# Side-chain swaps in a minibinder against a type I restriction endonuclease S subunit

The target was subunit S of a bacterial type I restriction endonuclease, possibly a single domain of it.

Target sequence: MEWKALSEVFTLKNGYTPSKNKPEYWTDGDIPWFRMEDLRTNGNILSDAIQHAHKNGIKGKLFPANSIIMSTTATIGEHALVTVDYLSNQRFTNFTVKSDFCESLDIKFVFYYFFILAEKAKQSINTSSFPSVQMSELKRMGFPIPSLAEQSRIVTILDNFDALTHSLSEGLPREIKLRQQQYEYYRDLLFSFPKTETTV

Starting binder: MSIKKRIEKLLDSLDNNEEAFKELLKLLAEFRQRHDDDDDDDDDGDDDDSDDDREERKEIRELLANHFLKIVKFVFKRFLS

All structures and outcomes here were predicted by computation, with each design judged at its modelled interface rather than measured.

## 1. K22R/L69V

In the starting binder, the first template, K22 on helix 2 had no stable target contact, while L69 on helix 3 touched target F115 and E119. The candidate ranked about level and was not kept. R22 found no partner, the shorter V69 retained only E119, and binder F76 lost target L158. These losses appeared tolerable.

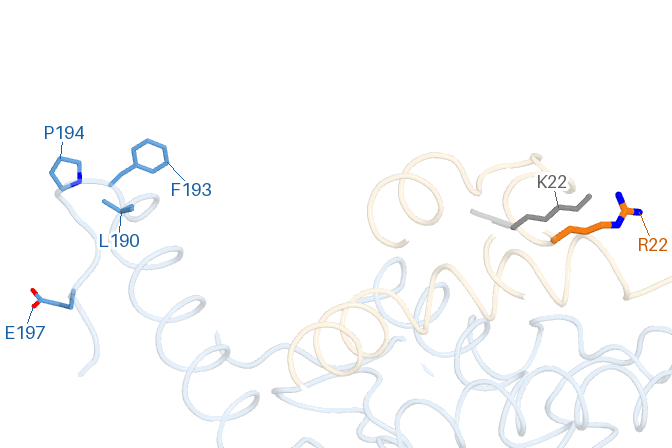
K22R near target L190 and F193, with the old side chain gray, the new one orange and target residues blue. Here and below, any dashes link polar atoms that lie close in one sampled model; the text goes by what most predictions agree on, which may be fewer bonds.

## 2. L69K/F79Q

On helix 3, L69 had met target F115 and E119, and F79 had rested against target R153, I154 and I157. This was a poorer predicted binder. K69 kept F115 but lay near target K122, while Q79 hydrogen-bonded to R153 and lost I157. Charge repulsion or an amide beside nonpolar residues may have been responsible.

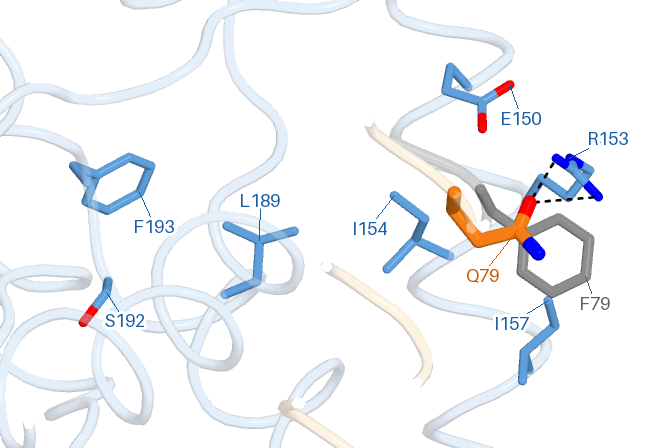
F79Q beside target R153, I154 and I157.

## 3. F76G/L80I

Near the binder's C-terminus, F76 had nestled among target F109, Y112, Y113, I116, I154 and L158, and loop residue L80 against a patch including target M1, W3 and P144. The candidate ranked far worse. It could not be placed reliably on the target. Glycine probably emptied an aromatic pocket and weakened the helix, though L80I may have contributed.

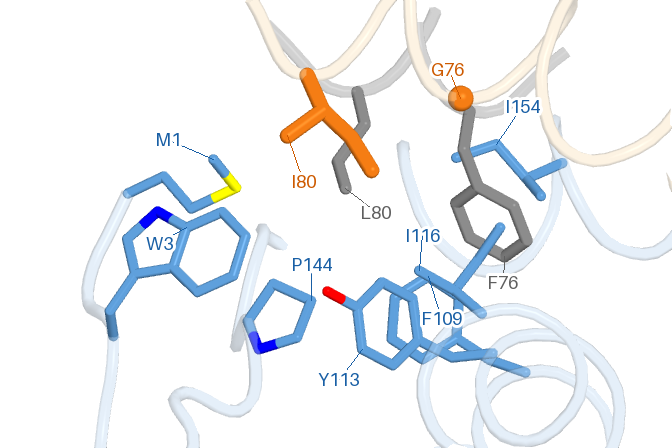
F76G/L80I laid onto the template's pose, with target W3, F109, Y113 and I154.

## 4. K26R/R61M

K26 on helix 2 had lacked a consistent partner, and R61 on helix 3 had touched target T165. Predicted binding was essentially unchanged. R26 grazed target L190, and M61 reached target L164, S167 and L168. Helix 2 gained target Y183 and Y186, but binder R32 approached the like-charged target R179, possibly offsetting the gains.

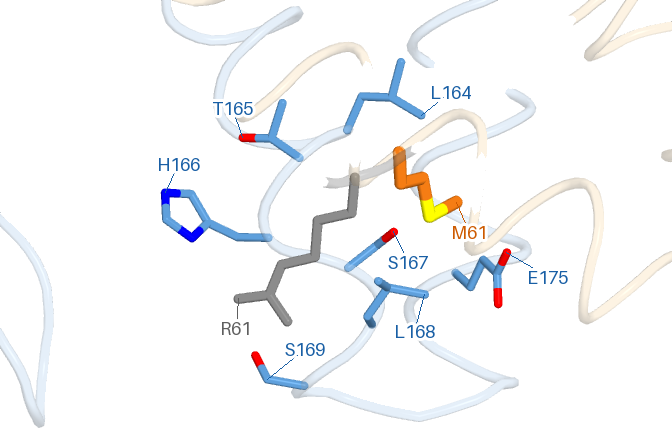
R61M with target L164, T165, S167 and L168.

## 5. L28I/R61W

L28 on helix 2 had leaned on target F161 and L164, and R61 on target T165. The ranking hardly moved. In a shifted pose, W61 added target L168 while I28 made only glancing contacts, so gain and loss may have cancelled.

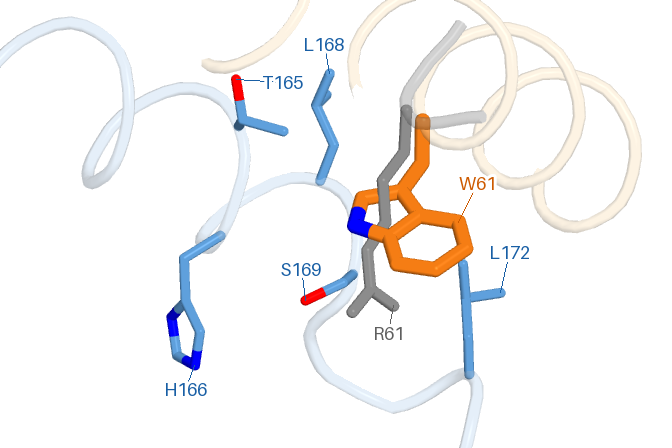
R61W beside target T165, L168 and S169.

## 6. L24K/L69F

L24 on helix 2 had contacted target F161, and L69 target F115 and E119. By the model, this candidate was far less likely to bind. No dependable pose emerged. A charge in the hydrophobic face or crowding by the larger ring could each have been the cause.

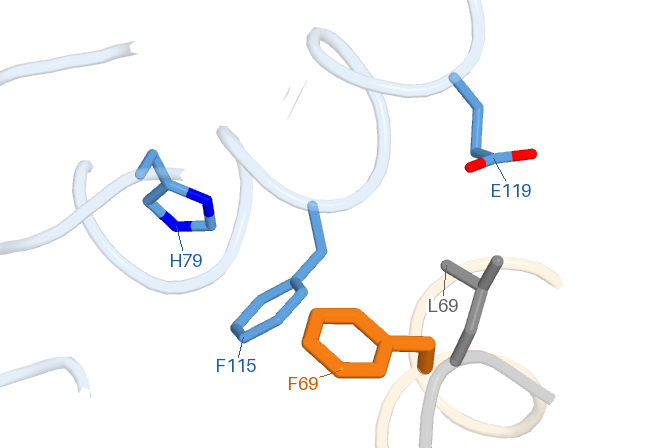
L69F laid onto the template's pose, near target H79, F115 and E119.

## 7. K22E/R57Y

K22 had made no lasting contact, and R57 on helix 3 had just brushed target L168. The candidate ranked alongside the template. E22 stayed free, and Y57 settled against L168, apparently too small a gain to matter.

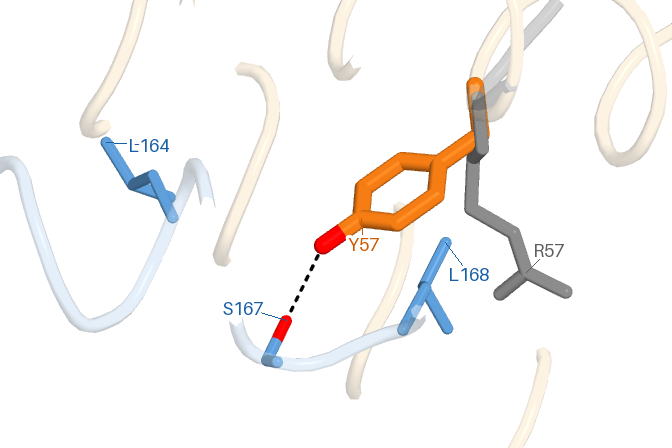
R57Y near target L164, S167 and L168, with the old binder laid onto the new pose.

## 8. E18V/R57M

E18 on helix 2 had no regular partner, and R57 had only skimmed target L168. Binding was predicted to be about as likely as before. Neither new side chain engaged the target consistently, which probably explained the indifference.

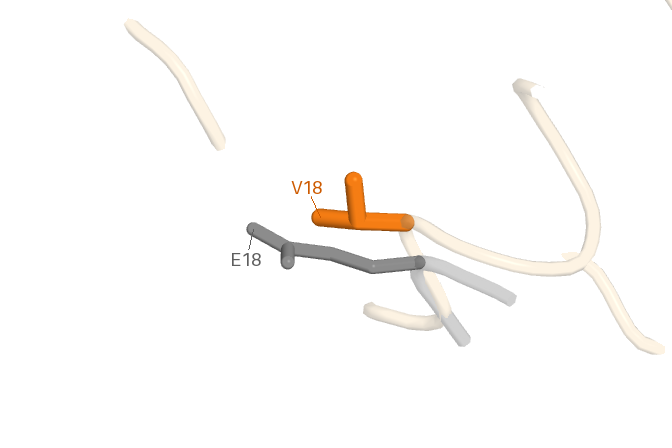
E18V with the old binder laid onto the new pose and no target residue near enough to draw.

## 9. L28E/D36N

On helix 2, L28 had lain against target F161 and L164, whereas D36 had no stable contact. The pair ranked worse. N36 remained unengaged, E28 kept both of leucine's neighbors, and binder F68 gained target D162. The likely cost was shielding a carboxylate from water against nonpolar side chains.

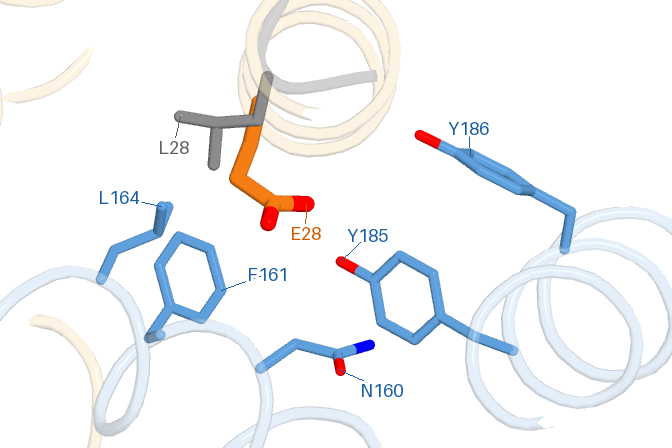
L28E among target F161, L164 and Y186.

## 10. A29G/D36H

Neither A29 nor D36, both on helix 2, had touched the target consistently. The result was a comparable predicted binder. The pose shifted, but both positions stayed unengaged, suggesting that they contributed little in this template.

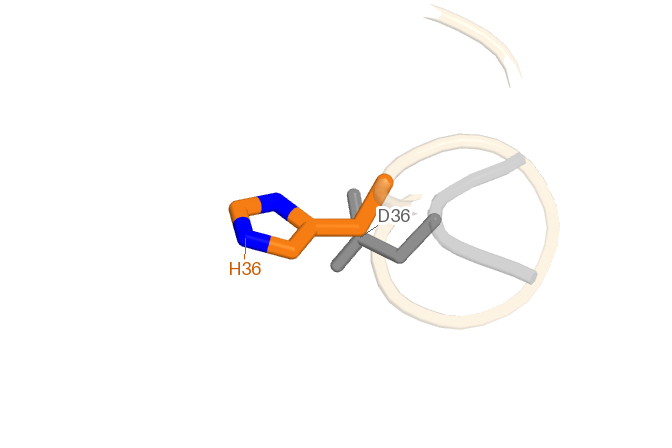
D36H with the old binder laid onto the new pose and no target residue within drawing range.

## 11. R32L/F68W

R32 on helix 2 had touched target L164, and F68 on helix 3 target Y112 and F115. This candidate was a better predicted binder and became the template. Both residues kept their partners, with L32 adding target R179, Q182, Y183 and Y186, and W68 adding target L158, F161 and D162. Binder L25 also gained target L190, and binder A29 and Q33 reached target Y183. Removing a charge may have let helix 2 settle closer while the larger indole spanned more surface, but neither swap was tested alone.

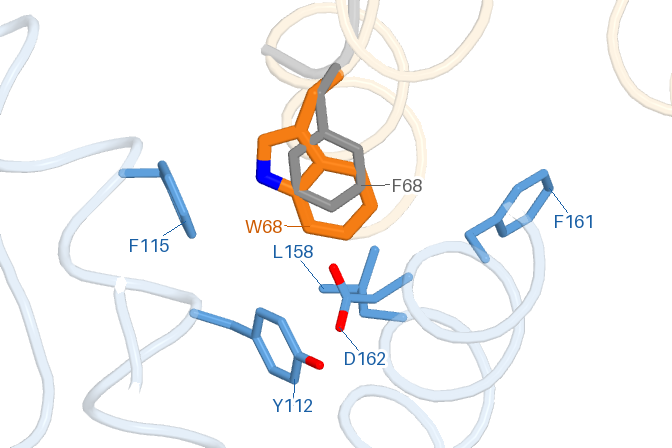
F68W among target Y112, F115, L158, F161 and D162.

## 12. R57M/F79G

In the new template, R57 touched target L168 and formed a salt bridge with target E175, close to the positive target R179. F79 contacted target R153, I154, I157 and F193. The candidate ranked about the same and was set aside. M57 met R179, G79 scarcely reached the target, and binder R61 gained a hydrogen bond to the backbone of target L164. Either the ring was dispensable or gains elsewhere masked its loss.

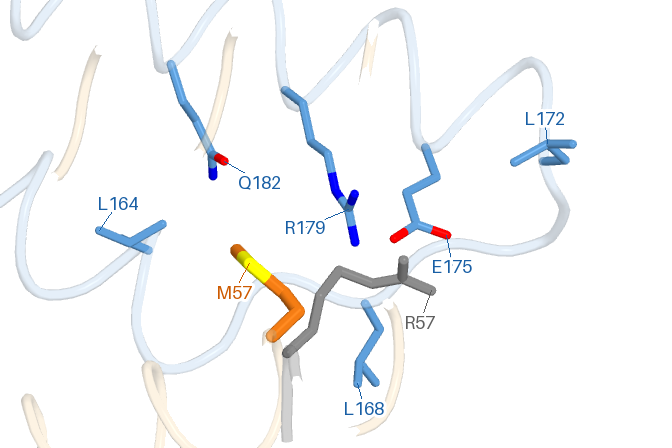
R57M near target L168, E175 and R179.

## 13. L64Y/R78K

On helix 3, L64 had sat against target L164 and T165, and R78 against target F193. The model made this candidate less likely to bind. Y64 traded L164 for target F161, K78 only grazed F193, and binder R61 lost T165. Tyrosine may have fitted poorly, and lysine lacks the flat guanidinium group that suits an aromatic neighbor.

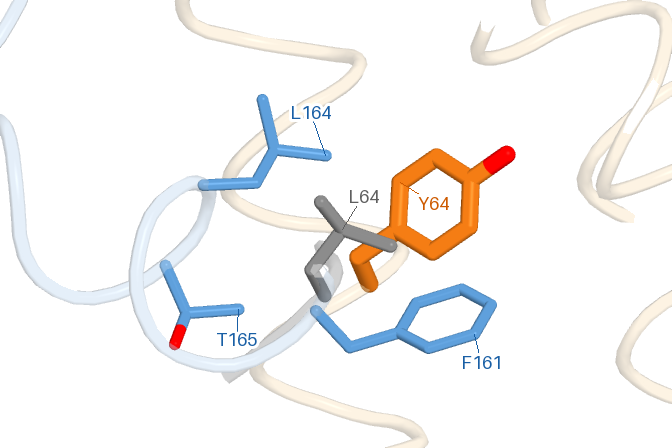
L64Y beside target F161, L164 and T165.

## 14. R78Y/F79Q

R78 and F79 had shared target F193, with F79 also covering target R153, I154 and I157. A poorer predicted binder resulted. Y78 held F193, but Q79 lost it while hydrogen-bonding to R153, and binder L80 lost target W3 and F109. Both candidates with Q79 had now fallen behind, unlike the one with G79, hinting that the amide cost more than the missing ring.

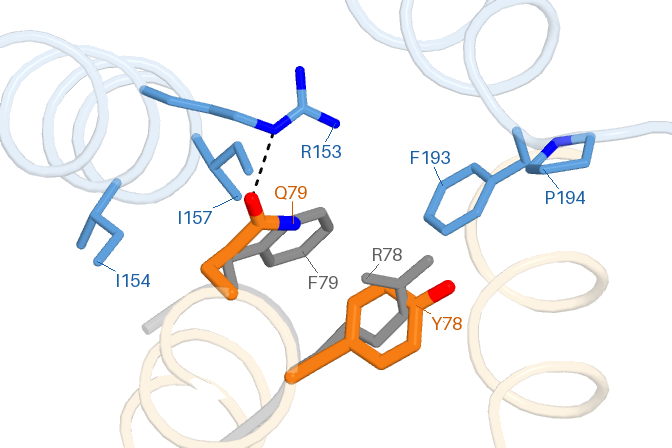
R78Y/F79Q with target R153, I154, I157 and F193.

## 15. F21W/V75N

F21 on helix 2 had contacted target F161 and F193, and V75 on helix 3 target I154, I157 and L158. The candidate ranked worse. W21 added I157, but N75 made only marginal contacts, and binder F76 and F79 lost L158 and F193, respectively. Polar asparagine in a hydrophobic patch seemed the likelier cause, although tryptophan's bulk could have contributed.

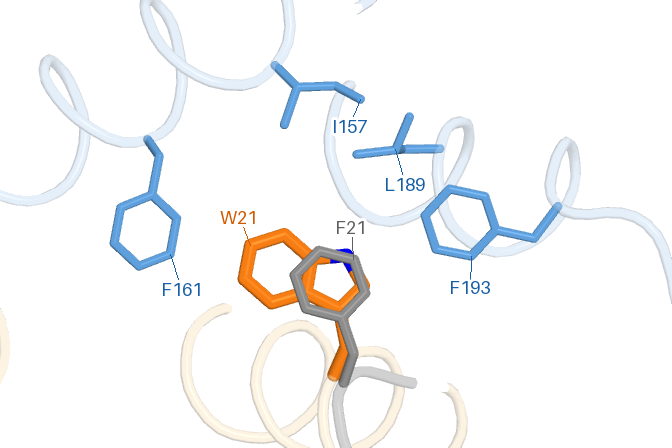
F21W among target I157, F161, L189 and F193.

## 16. F21Q/A29R

F21 had bridged target F161 and F193, and A29 had met target Y183. This was a far poorer predicted binder. The pose shifted, neither new residue held a contact, and binder E18 and K22 lost F193. Removing the ring or forcing a long, charged side chain into alanine's space probably displaced helix 2.

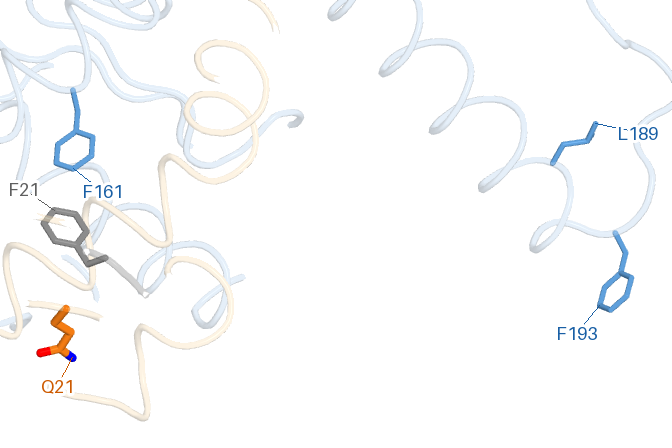
F21Q near target F161, L189 and F193.

## 17. R57M/R61A

R57 had touched target L168 and paired with target E175 near target R179, while R61 had contacted target T165 and L168. The candidate ranked better and replaced the template. M57 lay against target L168 and P173, A61 kept its partners and added target S169, and binder I60 gained L168, although binder L32 lost R179. Smaller, uncharged side chains plausibly let helix 3 approach more closely. R57M had brought no gain in earlier pairings, pointing to R61A or the combination.

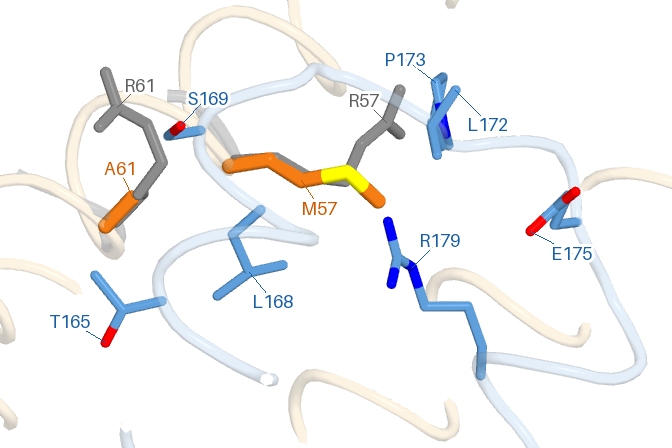
R57M/R61A with target T165, L168, S169 and P173.

## Final design and target preferences

The best design was candidate 17, carrying R32L/R57M/R61A/F68W. It ranked far better than the start, and its interface was predicted with confidence.

Final binder: MSIKKRIEKLLDSLDNNEEAFKELLKLLAEFLQRHDDDDDDDDDGDDDDSDDDREEMKEIAELLANHWLKIVKFVFKRFLS

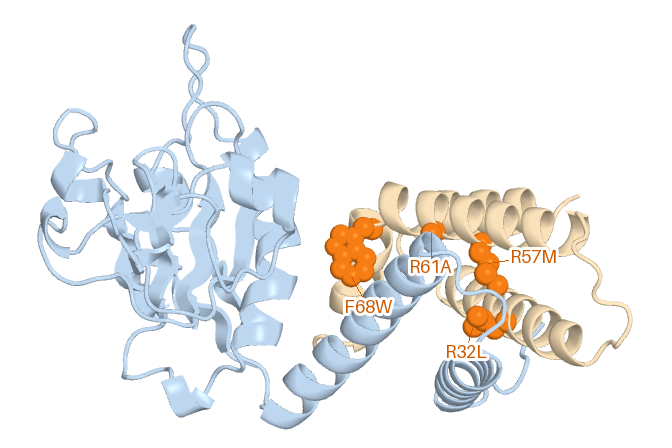
The final complex, with the target pale blue, the binder pale orange and side chains differing from the start as orange spheres.

The predictions favored a broad hydrophobic face across helices 2 and 3, although paired swaps left individual contributions uncertain. Aromatic W68 and F76 and aliphatic V75 and L80 on the binder covered the target surface around F109, Y112, I154 and L158. On helix 2, aromatic F21 met target F161 and F193, while leucines at 25, 28 and 32 and the small A29 lined target L164, Y183, Y186 and L190. Near target T165 to P173, the favored binder combination was uncharged M57, small A61 and aliphatic L64.

The predictions disfavored candidates with glycine at binder position 76, tyrosine at 64, charges at 24, 28, 29 or 69, or amides at 21, 75 or 79, even when a new hydrogen bond formed.